Substitutions in a nanobody against a hemerythrin-like protein

The target is a hemerythrin-like domain-containing protein from Nitrososphaerota, and the sequence used may be just one domain of it.

Target sequence: MSATEILREDHLHVKRLEHIIIKCYEALYREEDVPFSDIEKITMIITEFLDAIHHAREENSYFPCVGPSGDFEADVRKFLIEHEFGRKIAVQITHHLGKWKSGEEDREPVARFLRTYAIYLMDHLSKEDKFFDEAEKALDPAEEKEMSDYFLAAKAAAQRVDELVKEIDDLETRNWYRAEH

Starting nanobody: QVQLVESGGGLVQAGGSLRLSCAASGRTFSIYIMGWFRQAPGKEREFVAAIFWSSGATYYADSVKGRFTISRDNAKNTVYLQMNSLKPEDTAVYYCAALAAGGIGETGGGFADYWGQGTQVTVSS

The site is a helical surface that mixes charged and small nonpolar side chains. The nanobody's CDR1 loop lies by target Thr47 and Ala52, CDR2 spans Glu48, Ile53 and the stretch from Ala156 to Glu163, and CDR3 covers the region from Asp51 to Glu59 and reaches Glu84. Numbering runs sequentially along each chain and follows no antibody scheme.

All structures and outcomes here come from computation, and none has been checked by experiment. Each trial alters the best design so far, called the parent, and is compared with it. Substitutions are always in the nanobody.

Trial 1. Tyr32 in CDR1 rests against target Thr47 and Ala52, while Ala101 in CDR3 only grazes target Arg87. What happens when Tyr32Ile and Ala101Glu are made together? Result: Predicted binding is much weaker. The model cannot place the nanobody with confidence, so there is no evidence of a salt bridge to Arg87. Losing the broad tyrosine ring may be costly, but the two substitutions cannot be separated here.

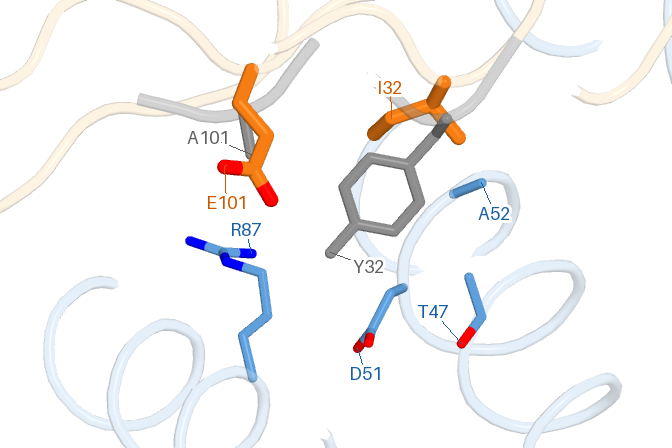
Tyr32Ile and Ala101Glu near target Thr47, Asp51, Ala52 and Arg87, with old side chains in gray, new ones in orange and target residues in blue. Throughout, dashed lines are the polar contacts of just the one model drawn; the discussion ignores those that don't recur across predictions.

Trial 2. Ala50 in CDR2 makes only glancing contact with target Ala156. How does Ala50Glu fare? Result: The variant is far inferior by the score, and no reliable binding arrangement emerges. Glutamate is larger and charged, and an alanine side chain offers it no polar partner, so crowding or a buried charge is a plausible cause.

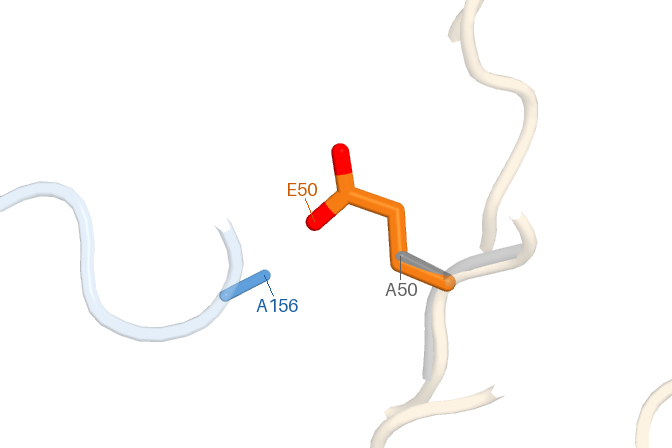
Ala50Glu beside target Ala156, with the variant overlaid on the parent's pose.

Trial 3. What does Tyr32Lys do on its own, putting a flexible, positive side chain where the CDR1 ring meets target Thr47 and Ala52? Result: Predicted affinity decreases. Lys32 keeps Ala52, which nanobody Ile33 now also touches, but loses Thr47. A slender chain probably covers this patch less well than a flat ring.

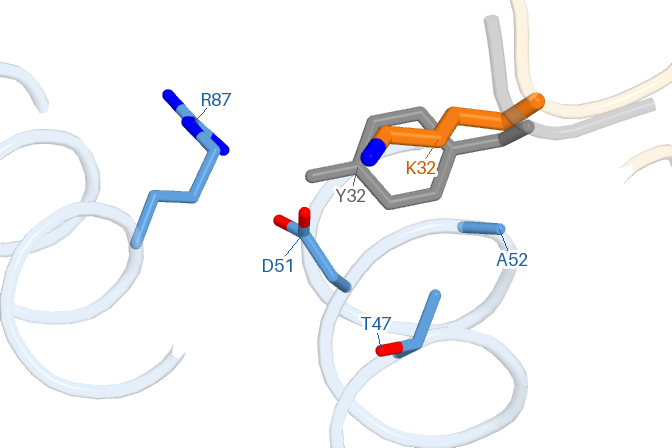
Tyr32Lys with target Thr47, Asp51, Ala52 and Arg87.

Trial 4. Gly102 in CDR3 has no lasting contact with the target. What is the effect of Gly102Phe? Result: The nanobody is much less likely to bind, by the model, and its placement becomes uncertain. The contacts do not explain this. The loop may need glycine's backbone freedom, or may lack room for a ring.

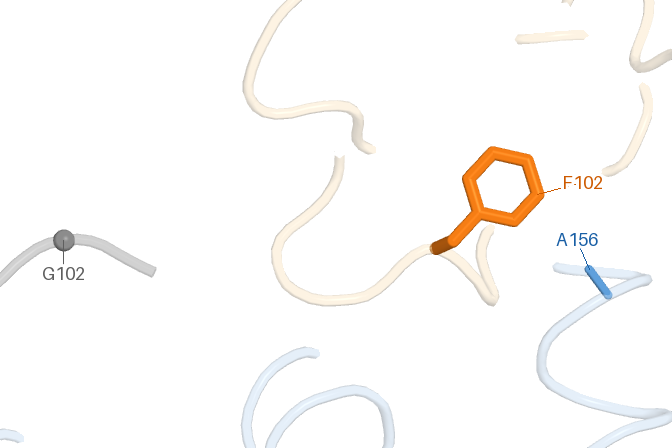
Gly102Phe and target Ala156, with the variant overlaid on the parent's pose.

Trial 5. Asp113, near the end of CDR3, has no persistent partner on the target. How does Asp113Tyr change the prediction? Result: It is predicted to strengthen binding. Tyr113 lies against target Asn60, and nanobody Ile33 gains contact with target Ala52. The ring probably extends the interface, and removing a negative charge may also suit this acid-rich site. The variant becomes the parent.

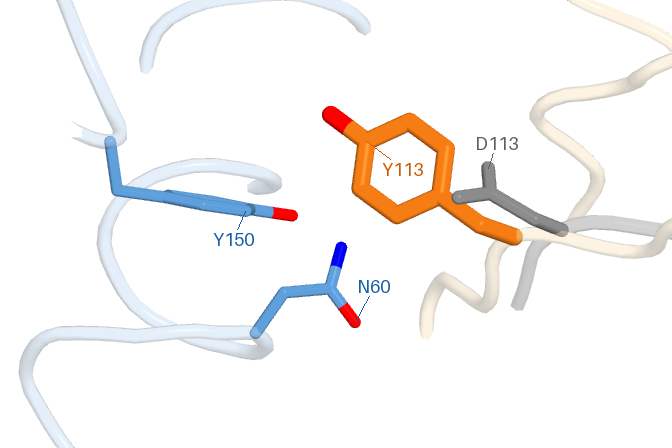
Asp113Tyr with target Asn60 and Tyr150.

Trial 6. Ser55 in CDR2 hydrogen-bonds to target Glu48 and Arg160 through its side chain, and to Glu48 through its backbone as well. What follows from Ser55Leu? Result: Predicted affinity decreases sharply, and the model settles on no trustworthy complex. Leucine has no hydroxyl to make the side-chain bonds, and it likely forces nonpolar bulk between two charged groups.

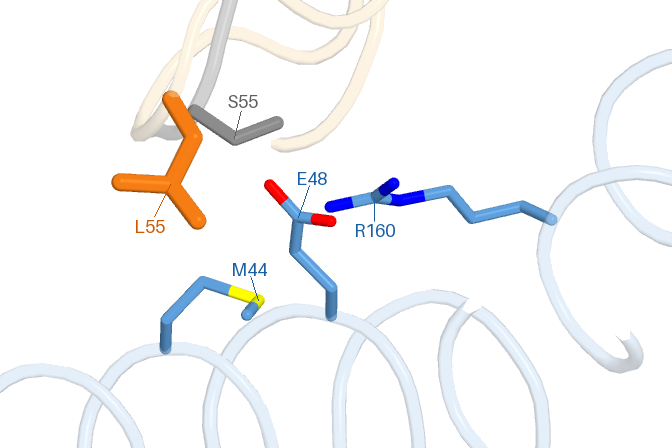
Ser55Leu among target Met44, Glu48 and Arg160, with the variant overlaid on the parent's pose.

Trial 7. Phe52 in CDR2 nestles against target Glu48, Ile53 and Arg160. How does Phe52Val, smaller but still hydrophobic, compare? Result: It is far inferior by the score, with no dependable docking. Valine is probably too short to span these residues, which come from separate stretches of the target chain.

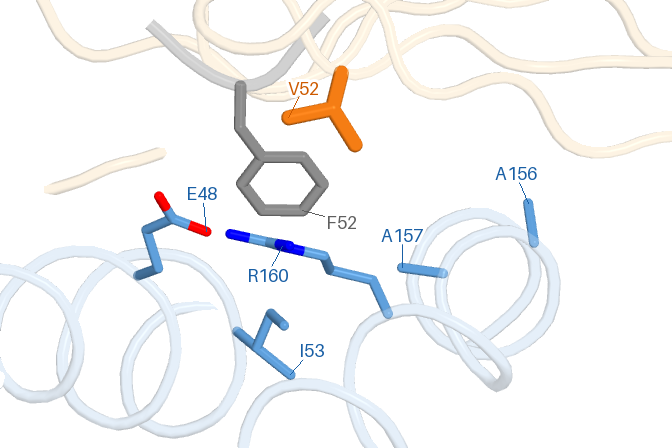
Phe52Val with target Glu48, Ile53, Ala156, Ala157 and Arg160.

Trial 8. Ser54 in CDR2 just brushes target Met44, Thr47 and Glu48. What does Ser54Arg do? Result: Predicted binding is stronger. Arg54 hydrogen-bonds to the target backbone at Glu40 and Thr43 and to the Thr43 side chain, and it lies along Thr43, Met44 and Glu48. Arginine seems to suit this spot because its long stem covers surface that serine hardly reaches, while its tip donates hydrogen bonds. The new parent carries both Arg54 and Tyr113.

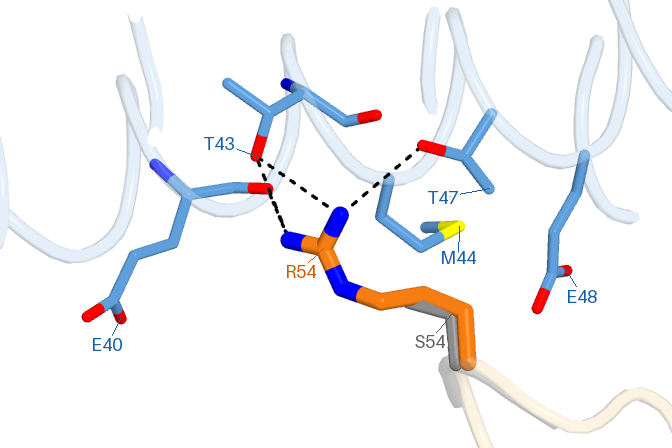
Ser54Arg with target Glu40, Thr43, Met44, Thr47 and Glu48.

Trial 9. Phe52 sits against target Glu48, Ile53 and Arg160, and Ile104 in CDR3 leans on target Glu84. What comes of combining Phe52Leu with Ile104Met? Result: The pair is predicted to weaken binding greatly. The nanobody moves, Leu52 retains only Arg160, and Met104 has no consistent contact. Nanobody Tyr32 trades target Thr47 for Glu48, Ile33 trades Ala52 for Ala157, and Arg54 loses its bond to the Glu40 backbone. Losing the ring could account for this, although methionine may contribute.

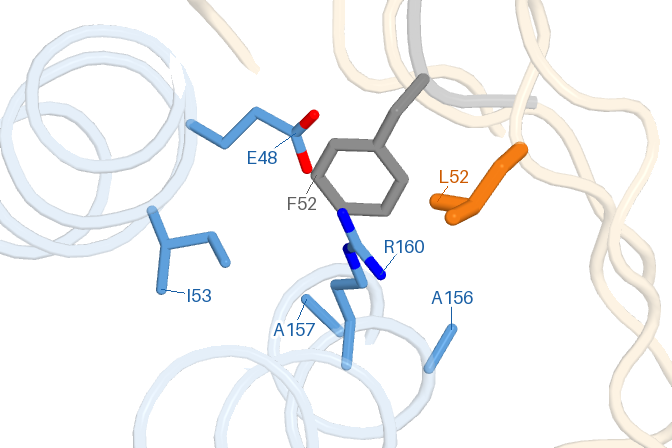
Phe52Leu with target Glu48, Ile53, Ala156, Ala157 and Arg160.

Trial 10. What if Phe52Ile alone replaces the ring that touches target Glu48, Ile53 and Arg160? Result: Predicted binding is much weaker. Ile52 holds only Arg160, and the nanobody is repositioned, with its Tyr32 leaving target Thr47 for Glu48 and Ile53. Nanobody Ile33 loses Ala52, and Arg54 loses its Glu40 bond. Hydrophobicity alone appears insufficient: the size and shape of phenylalanine probably set how the neighboring residues meet the target.

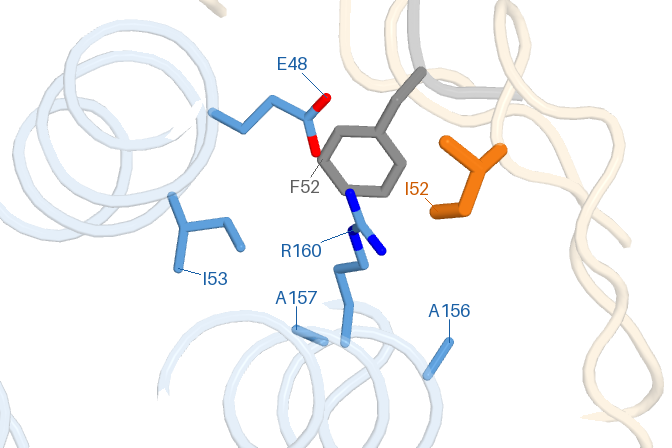
Phe52Ile with target Glu48, Ile53, Ala156, Ala157 and Arg160.

Trial 11. Arg54 bonds to target Glu40 and Thr43 and lies along Met44 and Glu48, while Phe52 contacts Glu48, Ile53 and Arg160. How does Phe52Ile fare together with Arg54Lys? Result: By the model, this variant is far less likely to bind. In an altered orientation, Ile52 merely skims target Ala156, Lys54 finds no stable partner, and nanobody Ser55 loses its backbone bond to Glu48. Since Phe52Ile causes a large loss by itself, the trial says little about lysine.

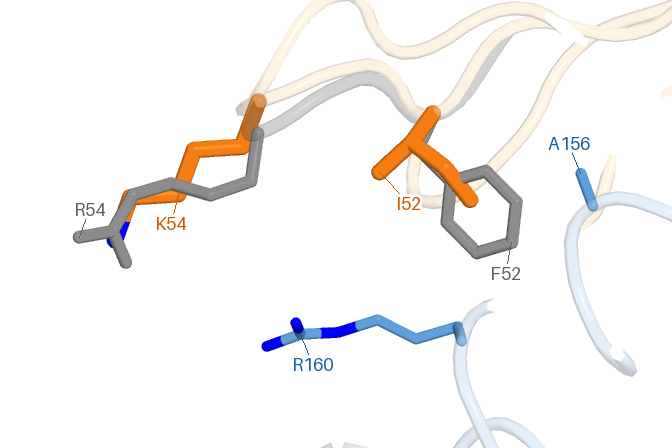
Arg54Lys and Phe52Ile near target Ala156 and Arg160, with the parent overlaid on the variant's pose.

Trial 12. Tyr59 in CDR2 lies across target Ala156, Gln159, Arg160 and Glu163, and in this parent hydrogen-bonds to the last two. What is the effect of Tyr59Leu? Result: Predicted affinity decreases. Leu59 keeps Ala156 and Gln159 but loses Arg160 and Glu163 entirely. It seems to supply part of the ring's nonpolar surface while lacking the reach and hydroxyl needed for the charged pair.

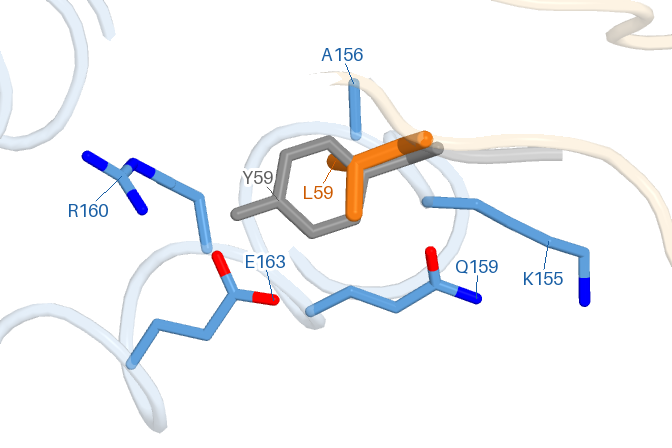
Tyr59Leu with target Lys155, Ala156, Gln159, Arg160 and Glu163.

Trial 13. Ala57 in CDR2 touches target Arg160, and Ile104 touches target Glu84. What happens with Ala57Glu plus Ile104His? Result: The combination is far inferior by the score. The nanobody sits differently, with Glu57 close to the likewise negative target Glu163 and His104 making no regular contact. Charge repulsion is a reasonable suspect, but so is the lost contact with Glu84, and neither substitution is tested alone.

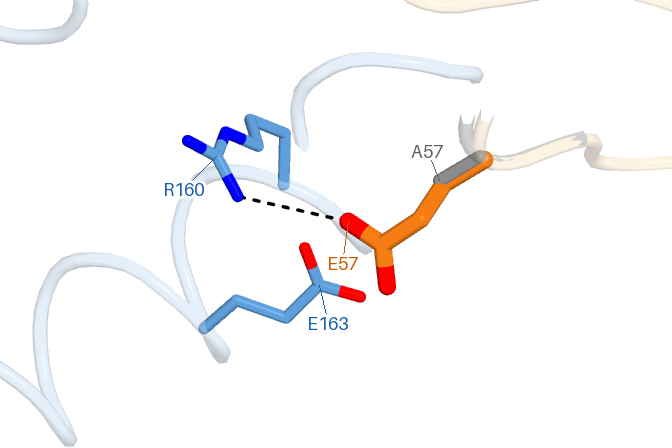
Ala57Glu near target Arg160 and Glu163, with the parent overlaid on the variant's pose.

Trial 14. How does Phe52Thr perform, offering a small side chain with a hydroxyl where the ring meets target Glu48, Ile53 and Arg160? Result: It is predicted to weaken binding severely, and the model finds no convincing placement. As with valine, leucine and isoleucine, the smaller side chain presumably leaves the ring's space underfilled, and a polar group evidently does not compensate.

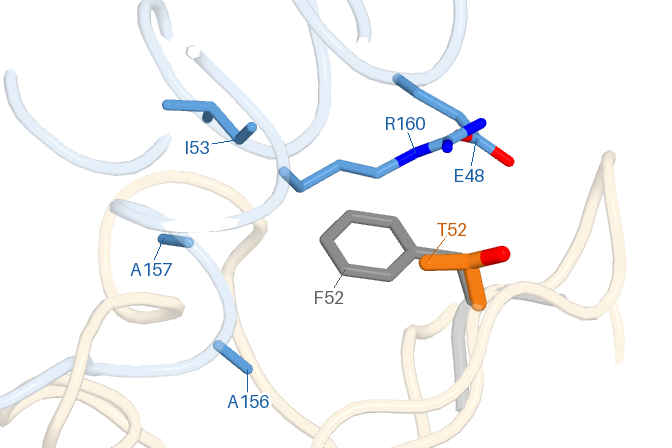
Phe52Thr among target Glu48, Ile53, Ala156, Ala157 and Arg160, with the variant overlaid on the parent's pose.

Trial 15. Ala57 presents its methyl group to target Arg160. What does removing that group with Ala57Gly do? Result: Predicted affinity decreases steeply, and the bound position is no longer well defined. The methyl may fit snugly against the arginine, and glycine may also loosen CDR2, which would help explain such a large effect from so small a change.

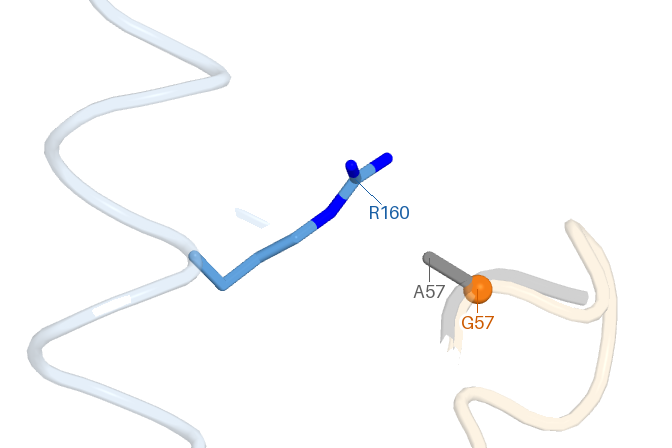
Ala57Gly beside target Arg160, with the variant overlaid on the parent's pose.

Trial 16. How does Tyr32Val compare with a parent whose tyrosine covers target Thr47 and Ala52? Result: The variant is much less likely to bind, according to the model. Val32 touches only Ala52, and nanobody Tyr59 loses its hydrogen bond to target Arg160. Like lysine, valine misses Thr47, which suggests that tyrosine's broad coverage matters.

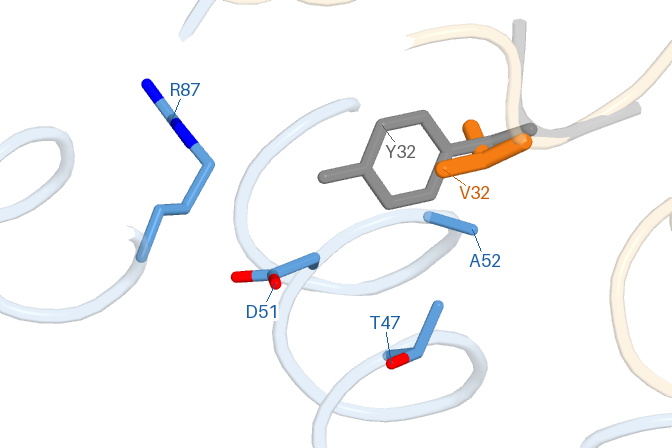
Tyr32Val with target Thr47, Asp51, Ala52 and Arg87.

Trial 17. Tyr32 contacts target Thr47 and Ala52, while Tyr59 runs from target Ala156 and Gln159 to its bonding partners Arg160 and Glu163. What is the outcome of Tyr32His with Tyr59Thr? Result: Predicted binding is far weaker. His32 keeps only Ala52, and Thr59 only Ala156 and Gln159, although nanobody Phe111 gains a backbone hydrogen bond to target Asn60. Both replacements seem too short to do tyrosine's work, but their shares of the loss are unknown.

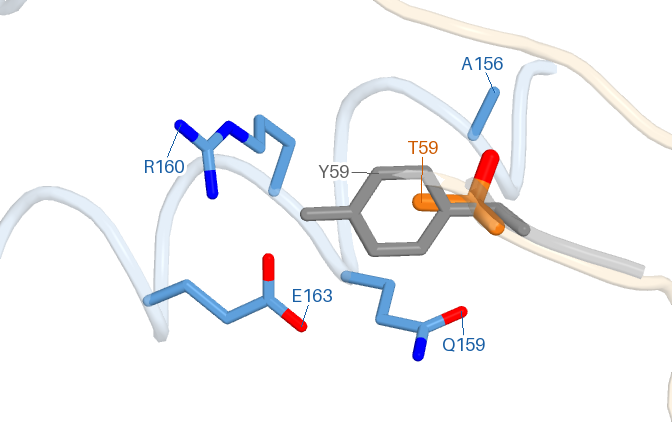
Tyr59Thr with target Ala156, Gln159, Arg160 and Glu163.

Trial 18. In CDR3, Gly105 only grazes target Glu84, and Gly109 has no lasting target contact. What do Gly105Leu and Gly109Lys do together? Result: The variant is superior by the score and becomes the parent. Leu105 still only grazes Glu84 and Lys109 has no regular partner, so their contacts do not explain the gain. A stiffer loop, or added positive charge near an acidic surface, might help, but neither substitution can be credited separately.

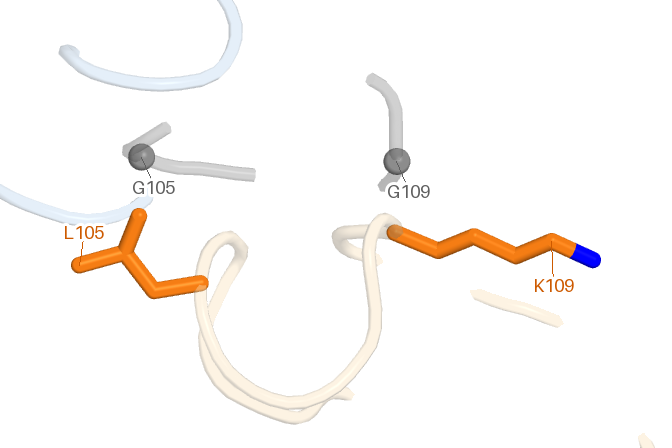
Gly105Leu and Gly109Lys, with the parent overlaid on the variant's pose and no target residue close enough to be drawn.

The best design overall comes from trial 18 and carries Ser54Arg, Gly105Leu, Gly109Lys and Asp113Tyr. Its predicted binding is much stronger than that of the starting nanobody, and the model is confident of its interface.

Final nanobody: QVQLVESGGGLVQAGGSLRLSCAASGRTFSIYIMGWFRQAPGKEREFVAAIFWRSGATYYADSVKGRFTISRDNAKNTVYLQMNSLKPEDTAVYYCAALAAGGILETGKGFAYYWGQGTQVTVSS

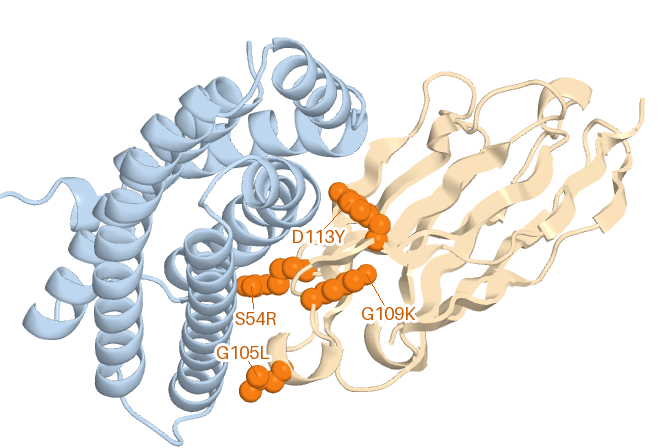
The whole final complex, with the target in pale blue, the nanobody in pale orange and the side chains that differ from the start as orange spheres.

What does this target want from a binder? The predictions favor a closely fitted CDR2: phenylalanine at 52 against target Glu48, Ile53 and Arg160, a small hydrogen-bonding serine at 55 for Glu48 and Arg160, alanine at 57 against Arg160, and tyrosine at 59 reaching Arg160 and Glu163. They also favor arginine at 54 for the helix around target Glu40 and Thr43, tyrosine at 32 over Thr47 and Ala52, and tyrosine at 113 beside Asn60. Leu105 and Lys109 are favored as a pair.

In the final model, nanobody Phe111 covers target Asp51, Ala52, His55, Ala56 and Arg87 and bonds through its backbone to Glu59, while Ile104 meets target Leu80 and Glu84. Nanobody Ile33, Phe47 and Leu99 add nonpolar contacts with target alanines, and Glu106 sits near the like-charged target Glu84. None of these positions is varied alone, so their preferences remain open.

The predictions argue against replacing the aromatic residues at 32, 52 and 59 with smaller or nonaromatic ones, and against glutamate at 50, leucine at 55, glycine at 57 and phenylalanine at 102. Glutamate at 57 is also suspect, given its nearness to target Glu163. They favor keeping the established contacts and building out from loosely engaged positions, provided the new side chain has room and suits its surroundings.